# Side-chain swaps in a nanobody modelled against a CHRD domain-containing protein

Target, a CHRD domain-containing protein from Sandaracinus amylolyticus (possibly a single domain of it): MIGLAVVGCGDDDEDAAFTSMLSLTTVEEVPVCPAAGADAMGSGDVLIDADGTSIRVMNLFYSGLSGPATAGHIHFGDRGEAGPVILPFADVTSPIDETFTAADYPASPPEGAPADFTAFVDAVRRGETYVNIHTEACAPGEIRAQIE

Starting binder, a 126-residue nanobody: QVQLQESGGGLVQAGGSLRLSCAASGSISSNYAMGWYRQAPGKEREFVAGISRDGDTNYADSVKGRFTISRDNAKNTVYLQMNSLKPEDTAVYYCAVASGGLGLALLRYPNLVDYWGQGTQVTVSS

The two are predicted to dock like this:
Amino acid sequence: MIGLAVVGCGDDDEDAAFTSMLSLTTVEEVPVCPAAGADAMGSGDVLIDADGTSIRVMNLFYSGLSGPATAGHIHFGDRGEAGPVILPFADVTSPIDETFTAADYPASPPEGAPADFTAFVDAVRRGETYVNIHTEACAPGEIRAQIE
Amino acid sequence: QVQLQESGGGLVQAGGSLRLSCAASGSISSNYAMGWYRQAPGKEREFVAGISRDGDTNYADSVKGRFTISRDNAKNTVYLQMNSLKPEDTAVYYCAVASGGLGLALLRYPNLVDYWGQGTQVTVSS
């Protein structure tokens, strides 16, 4: 656990804030895109507040893509799996900075996905989600990082 | 968040026609595609048709020539005109939205659909 050092003297009623440093690479994608840019990569951070009420993707930079980014998401899925979109980014212009709350959770979640935002936050904390960036040449995704 | 409301489903005899509508409300990015999927009992959900904001279209081979997709950008509404219906077209039809620069390509992949509707039943009797 790095990125947040919490030194508490009292009783905490809630989980500590969660942080994850993202390293988006082509080899993390499922499937790996043959047309991906040779130097395609990205970096960024995910933060969940101590109350578990927001997920923030911040400082998400990318470069070397095969073409312009066309979409970006938080997906539900384990490393090595291709899972459904849960939280689409509104603006994929680098750098990406997006904050999600329960109001952003899908009204009709995909089958098998967490039923609500609270359950989704738990899935993020368990490493069951990932961030990726899509391009025209790599419609299933070009670069990806598990949130962990 | 985005809500999708389908309408226009129902029971129709083979050879007949139906027109489905899906209205989108809420905050959607300025650059998105809309489309339709369908799911028959015991089968995987399959792509039917999609249309980009600019009006480019894509159809599954099984419906090409019989189904026509169109949209009204002022109403954020997509339509599916279904002609020459066959019993094989019986399914729950789902509205789908994929946002981003090339949303039409993303609509072909169900795991890349950003938003789904709740579905409307189409039943084609023989």
């Amino acid at each position: 656990m790095i990125g947040l050092a919490v030194v508490g003297c009292g009783d905490d009623d809630e989980d500590a804030a969660f942080t994850s440093m993202l390293s988006l690479t082509t080899v993390e994608e499922v499937p790996v895109c043959p047309a991906a840019g040779a130097d395609a990569m990205g970096s960024g951070d995910v933060l969940i507040d101590a109350d578990g009420t927001s997920i923030r993707v911040m400082n998400l930079f990318y470069s070397g893509l095969s073409g312009p980014a066309t979409a970006g998401h938080i997906h539900f899925g384990d490393r090595g799996e291709a899972g459904p979109v849960i939280l689409p980014f509104a603006d994929v212009t680098s750098p990406i900075d997006e904050t999600f709350t329960a109001a952003d959770y899908p009204a009709s979640p995909p089958e098998g996905a967490p039923a609500d935002f609270t359950a989704f936050v738990d899935a993020v904390r368990r490493g069951e989600t990932y961030v990726n960036i899509h391009t025209e040449a790599c419609a299933p995704g070009e670069i990806r990082a598990q949130i962990e | 968040q985005v809500q999708l409301q389908e309408s226009g489903g129902g029971l129709v005899q083979a050879g007949g026609s139906l027109r489905l509508s899906c209205a989108a409300s809420g905050s959607i990015s300025s650059n998105y595609a809309m489309g339709w999927y369908r799911q028959a009992p015991g089968k995987e959900r399959e792509f039917v048709a999609g249309i980009s904001r600019d009006g480019d279209t894509n159809y599954a081979d099984s419906v090409k020539g019989r189904f026509t997709i169109s949209r009204d950008n002022a109403k954020n509404t997509v339509y599916l005109q279904m002609n020459s219906l066959k019993p094989e077209d019986t399914a729950v039809y789902y509205c789908a939205v994929a946002s981003g620069g090339l949303g039409l390509a993303l609509l072909r992949y169900p795991n890349l659909v950003d938003y789904w509707g709740q579905g409307t039943q189409v039943t084609v009797s023989s």

The target site includes strand residues T70, A71, H73, H75, P88, H134 and T135, helical residues A103 and D104, and loop residues within 82–85, 105–111 and 136–140. Numbering is sequential along each chain rather than by an antibody scheme, and all swaps are in the binder. Every structure and binding effect described here is computed, and none is measured. The starting design cannot be placed reliably on the target.

Mutant 1. With L112G in place, predicted binding is weaker than for the starting design. The swap removes a hydrophobic side chain from CDR3 and adds backbone freedom. Neither version has a dependable pose, so the loss cannot be traced to a contact.

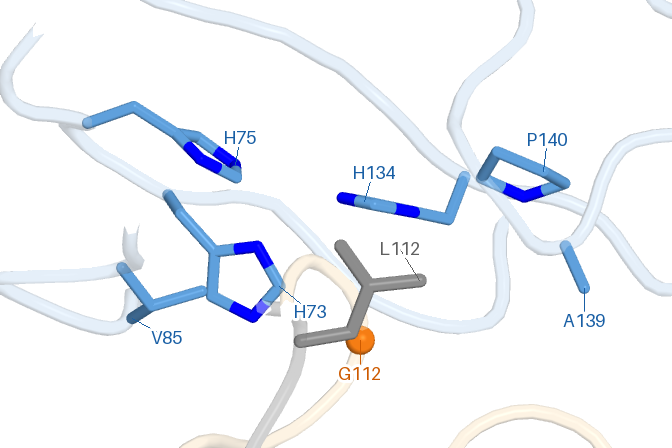
L112G near target H73, H75, V85, H134, A139 and P140, with the old side chain gray, the new one orange and target residues blue. Each close-up shows one of several predicted models, with close polar atoms joined by dashes; the discussion ignores those that don't recur across predictions.

Mutant 2. Here D114V is examined, and predicted binding is diminished. A CDR3 carboxylate gives way to a branched, nonpolar group, but the binder's placement remains too uncertain to explain the result.

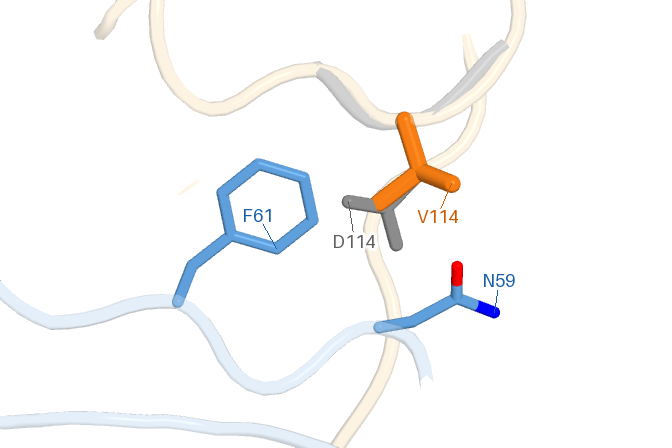
D114V beside target N59 and F61, with the old binder laid onto the new pose.

Mutant 3. If V113G is made, predicted binding goes down. Glycine may loosen CDR3, although no trustworthy pose supports that inference.

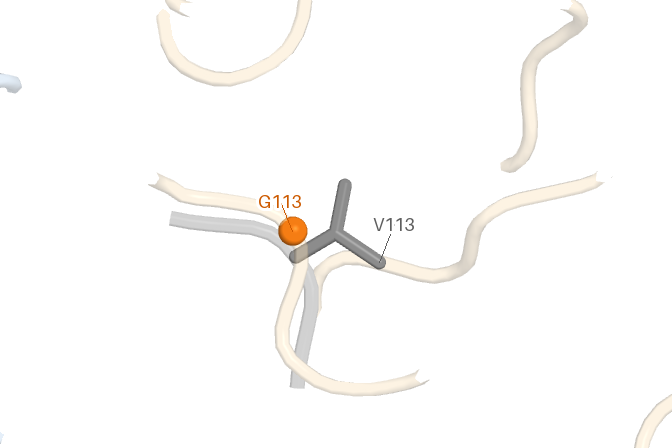
V113G, with no target residue close enough to draw.

Mutant 4. With S99Y + D114Y in place, modelled binding is weaker than for the starting design. Two small polar CDR3 residues become bulky aromatics. The pose stays unresolved, and the effects of the two swaps cannot be separated.

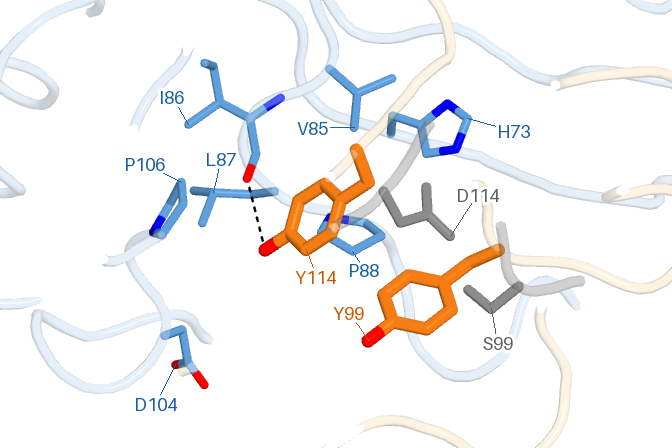
S99Y + D114Y, shown with target H73, V85, I86, L87, P88, D104 and P106.

Mutant 5. Here D114L is examined, and predicted binding is essentially unaffected. A pose does emerge, in which the leucine rests against target P88, a natural partner for a nonpolar side chain. That contact brings no clear gain, so the starting design is retained.

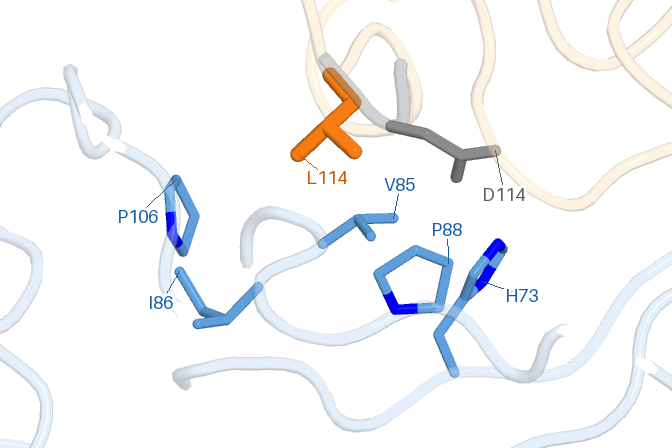
D114L among target H73, V85, I86, P88 and P106.

Mutant 6. If S52T is made, predicted binding goes up sharply. The binder now adopts a defined pose, yet this CDR2 threonine makes no consistent contact with the target. Its extra methyl group may act indirectly, perhaps by steadying the binder's loops. S52T is carried forward in the best design so far.

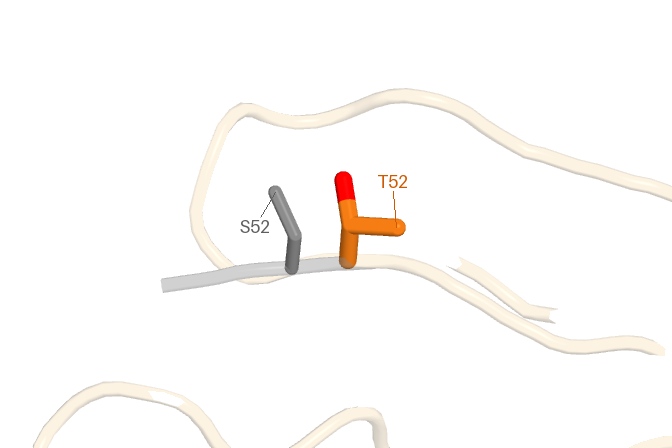
S52T, with no target residue within drawing range.

Mutant 7. With L102I + D114A in place, predicted binding is much weaker than for the best design so far, and the pose becomes unreliable. Before these CDR3 swaps, binder L102 lies against target T70, T135, E136 and A139, while binder D114 hydrogen-bonds to target H73 and contacts target P88. Alanine cannot form that side-chain bond, and isoleucine branches closer to the backbone than leucine. Either change could be responsible.

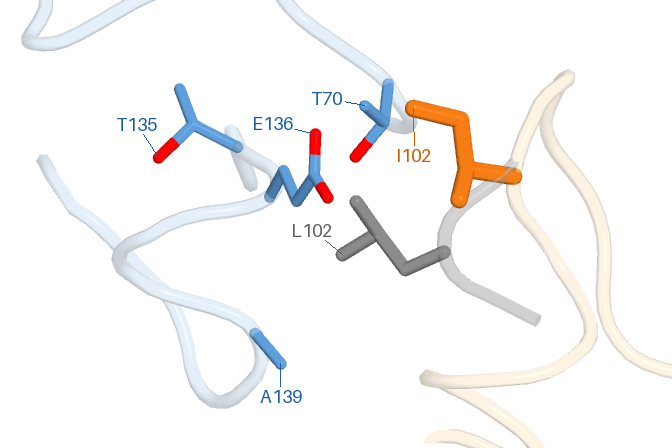
The L102I swap beside target T70, T135, E136 and A139.

Mutant 8. Here A33D + Y109D is examined, and predicted binding is enhanced. Neither position 33 in CDR1 nor position 109 in CDR3 holds a lasting target contact, before or after. Elsewhere, binder Q1 loses its hydrogen bond to the backbone of target Y105. The contacts do not explain the gain, and both aspartates are kept without individual credit.

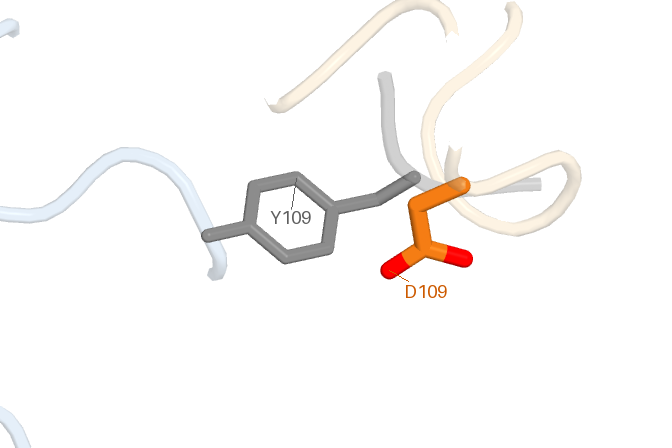
The Y109D swap, with no target residue near enough to show.

Mutant 9. If N111D is made, predicted binding drops steeply and the defined pose is lost. In CDR3, binder N111 lies along target G83 and P84, and its backbone hydrogen-bonds to that of target V85. Aspartate is similar in shape but is charged and lacks the amide's hydrogen-bond donor. A carboxylate is probably a poor match for this stretch of exposed backbone and nonpolar side chains.

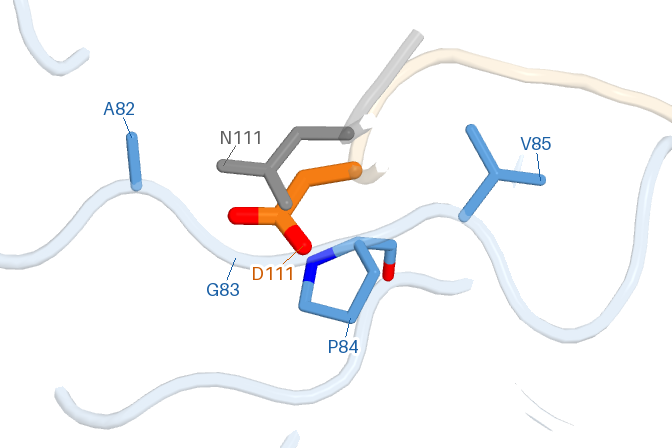
N111D at target A82, G83, P84 and V85, with the mutant laid onto the earlier design's pose.

Mutant 10. With V113Y in place, modelled binding is far weaker than for the best design so far, and no reliable pose remains. Binder V113 only grazes target V85, so little direct contact is at stake. Since glycine also fares worse here in the starting design, valine may help shape CDR3.

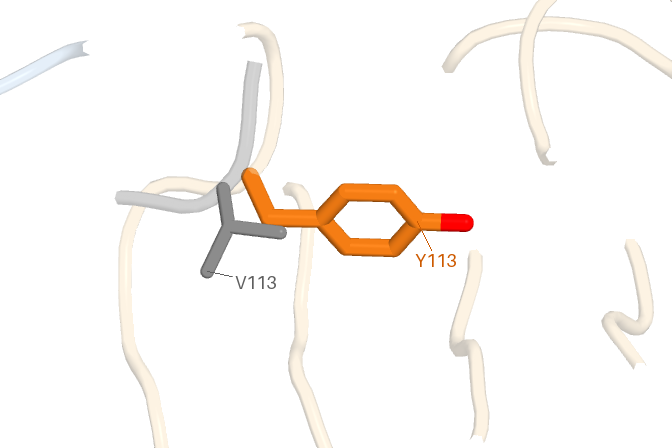
V113Y, with no target residue close enough to include.

Mutant 11. Here D56T + L106G is examined, and predicted binding is enhanced. Position 56 in CDR2 has no persistent target contact in either form. In CDR3, glycine gives up the contact of binder L106 with target A139. Binder L112 now meets that alanine, and binder S99 gains a hydrogen bond to the backbone of target T70, suggesting that the loop settles differently. Both swaps are carried forward.

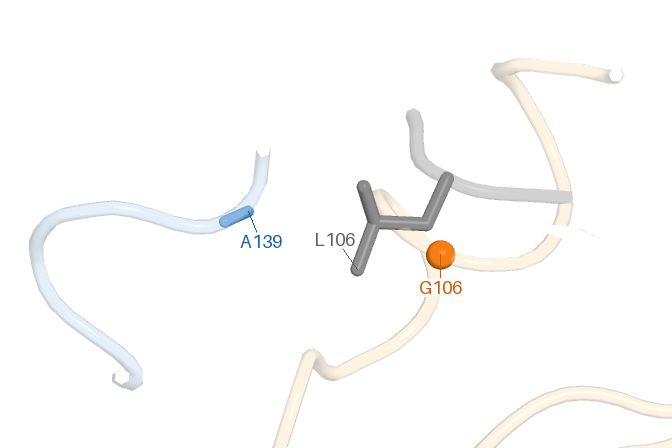
The L106G swap next to target A139.

Mutant 12. If G106L is made, predicted binding goes down. The restored leucine returns to target A139, and binder L102 picks up target E136. However, binder S99 loses its bond to target T70, and binder L112 leaves target A139. Because binder T56 is unchanged, this reversal isolates a benefit of glycine at 106, which plausibly makes room for more useful contacts. The glycine stays.

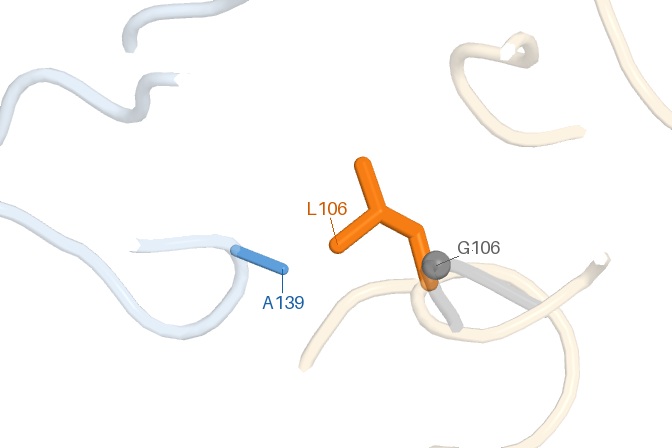
G106L next to target A139.

Mutant 13. With N111Q + L112V in place, predicted binding is much weaker than for the best design so far, and the placement becomes uncertain. Beforehand, binder N111 hydrogen-bonds to the backbone of target A82 and keeps its contacts with target G83, P84 and V85, while binder L112 covers target A139 and P140. Glutamine moves the amide out by one carbon, and valine shortens its neighbor. This pair alone cannot show which change matters.

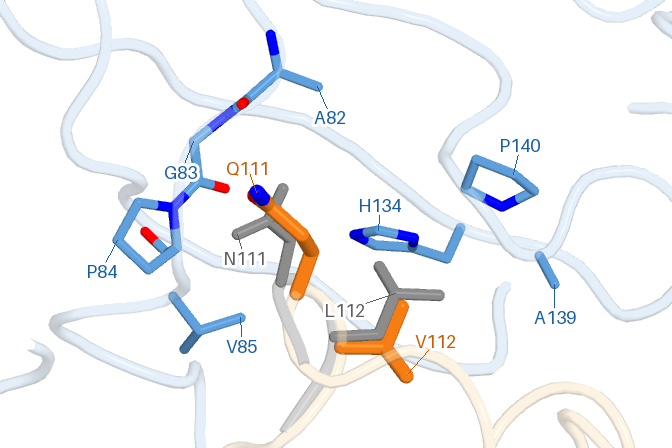
N111Q + L112V laid onto the earlier design's pose, with target A82–V85, H134, A139 and P140.

Mutant 14. Here S99G + L102G is examined, and predicted binding is diminished. Without its hydroxyl, binder position 99 loses the bond to the backbone of target T70 and only skims target T70 and A71. Binder position 102 keeps just a faint contact with target A139, and binder L112 loses its contact there. A new hydrogen bond from the backbone of binder G100 to target T70 apparently fails to compensate for the paired deletion of side chains.

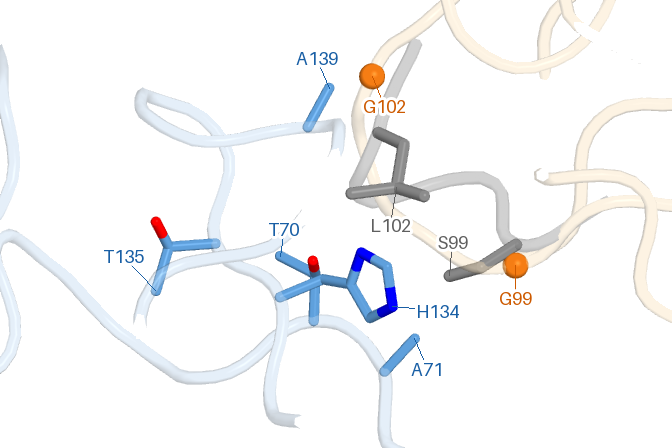
S99G + L102G among target T70, A71, H134, T135 and A139.

Mutant 15. If L112V is made alone, predicted binding goes up. The valine sits against target H134 and P140, where leucine met target A139 and P140. Binder L102 gains target T135, although binder N111 loses its backbone bond to target V85. The compact side chain seems to fit this patch better, and it is kept. The result also implicates N111Q, alone or in combination, in the loss seen with mutant 13.

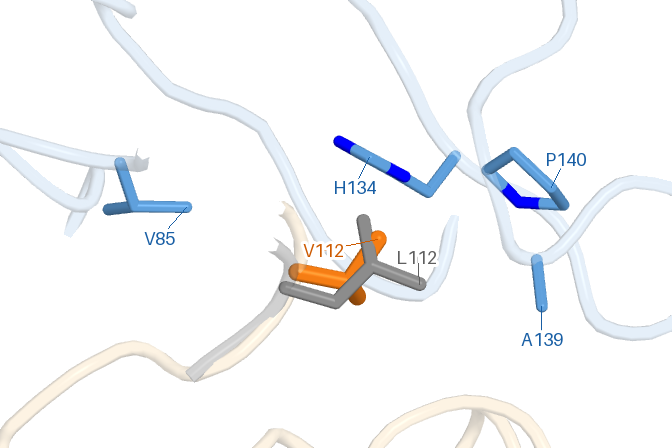
L112V beside target V85, H134, A139 and P140.

The best design overall is mutant 15, carrying A33D + S52T + D56T + L106G + Y109D + L112V. Its interface is modelled with confidence, and its predicted binding is far stronger than at the start.

Final sequence: QVQLQESGGGLVQAGGSLRLSCAASGSISSNYDMGWYRQAPGKEREFVAGITRDGTTNYADSVKGRFTISRDNAKNTVYLQMNSLKPEDTAVYYCAVASGGLGLAGLRDPNVVDYWGQGTQVTVSS

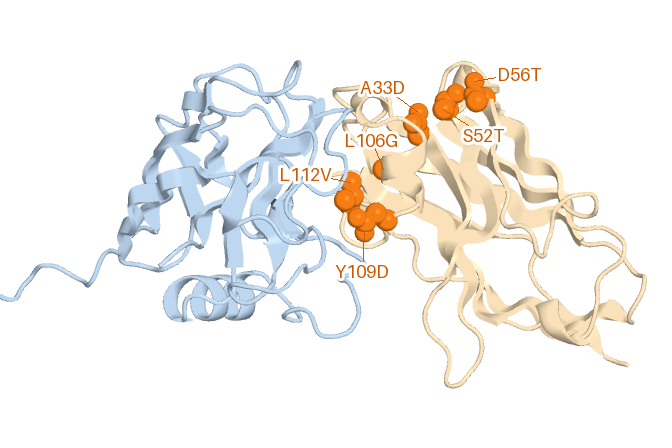
The whole final complex, with the target pale blue, the binder pale orange and side chains that differ from the start as orange spheres.

Against this target, the predictions favor a CDR3 that combines small polar residues with modest hydrophobic ones. Binder N111 appears especially sensitive: its short, neutral amide bonds to the backbone of target A82, its own backbone bonds to target H75, and it lies along target G83 and P84. Binder S99 supplies a hydroxyl to the backbone of target T70, and binder D114 bonds to target H73 while sharing target P88 with binder Y115. Leucine at binder 102 covers target H134, T135 and A139, and valine at binder 112 covers target H134 and P140. Framework Q1 again reaches the backbone of target Y105.

Away from direct contact, the predictions favor threonine at binder 52 and glycine at 106, while the separate contributions of binder D33, T56 and D109 remain unknown. They disfavor aspartate and probably glutamine at binder 111, glycine or tyrosine at 113 and, in the starting design, glycine at 112 or valine at 114. The pairs S99Y + D114Y, L102I + D114A and S99G + L102G are also predicted to weaken binding.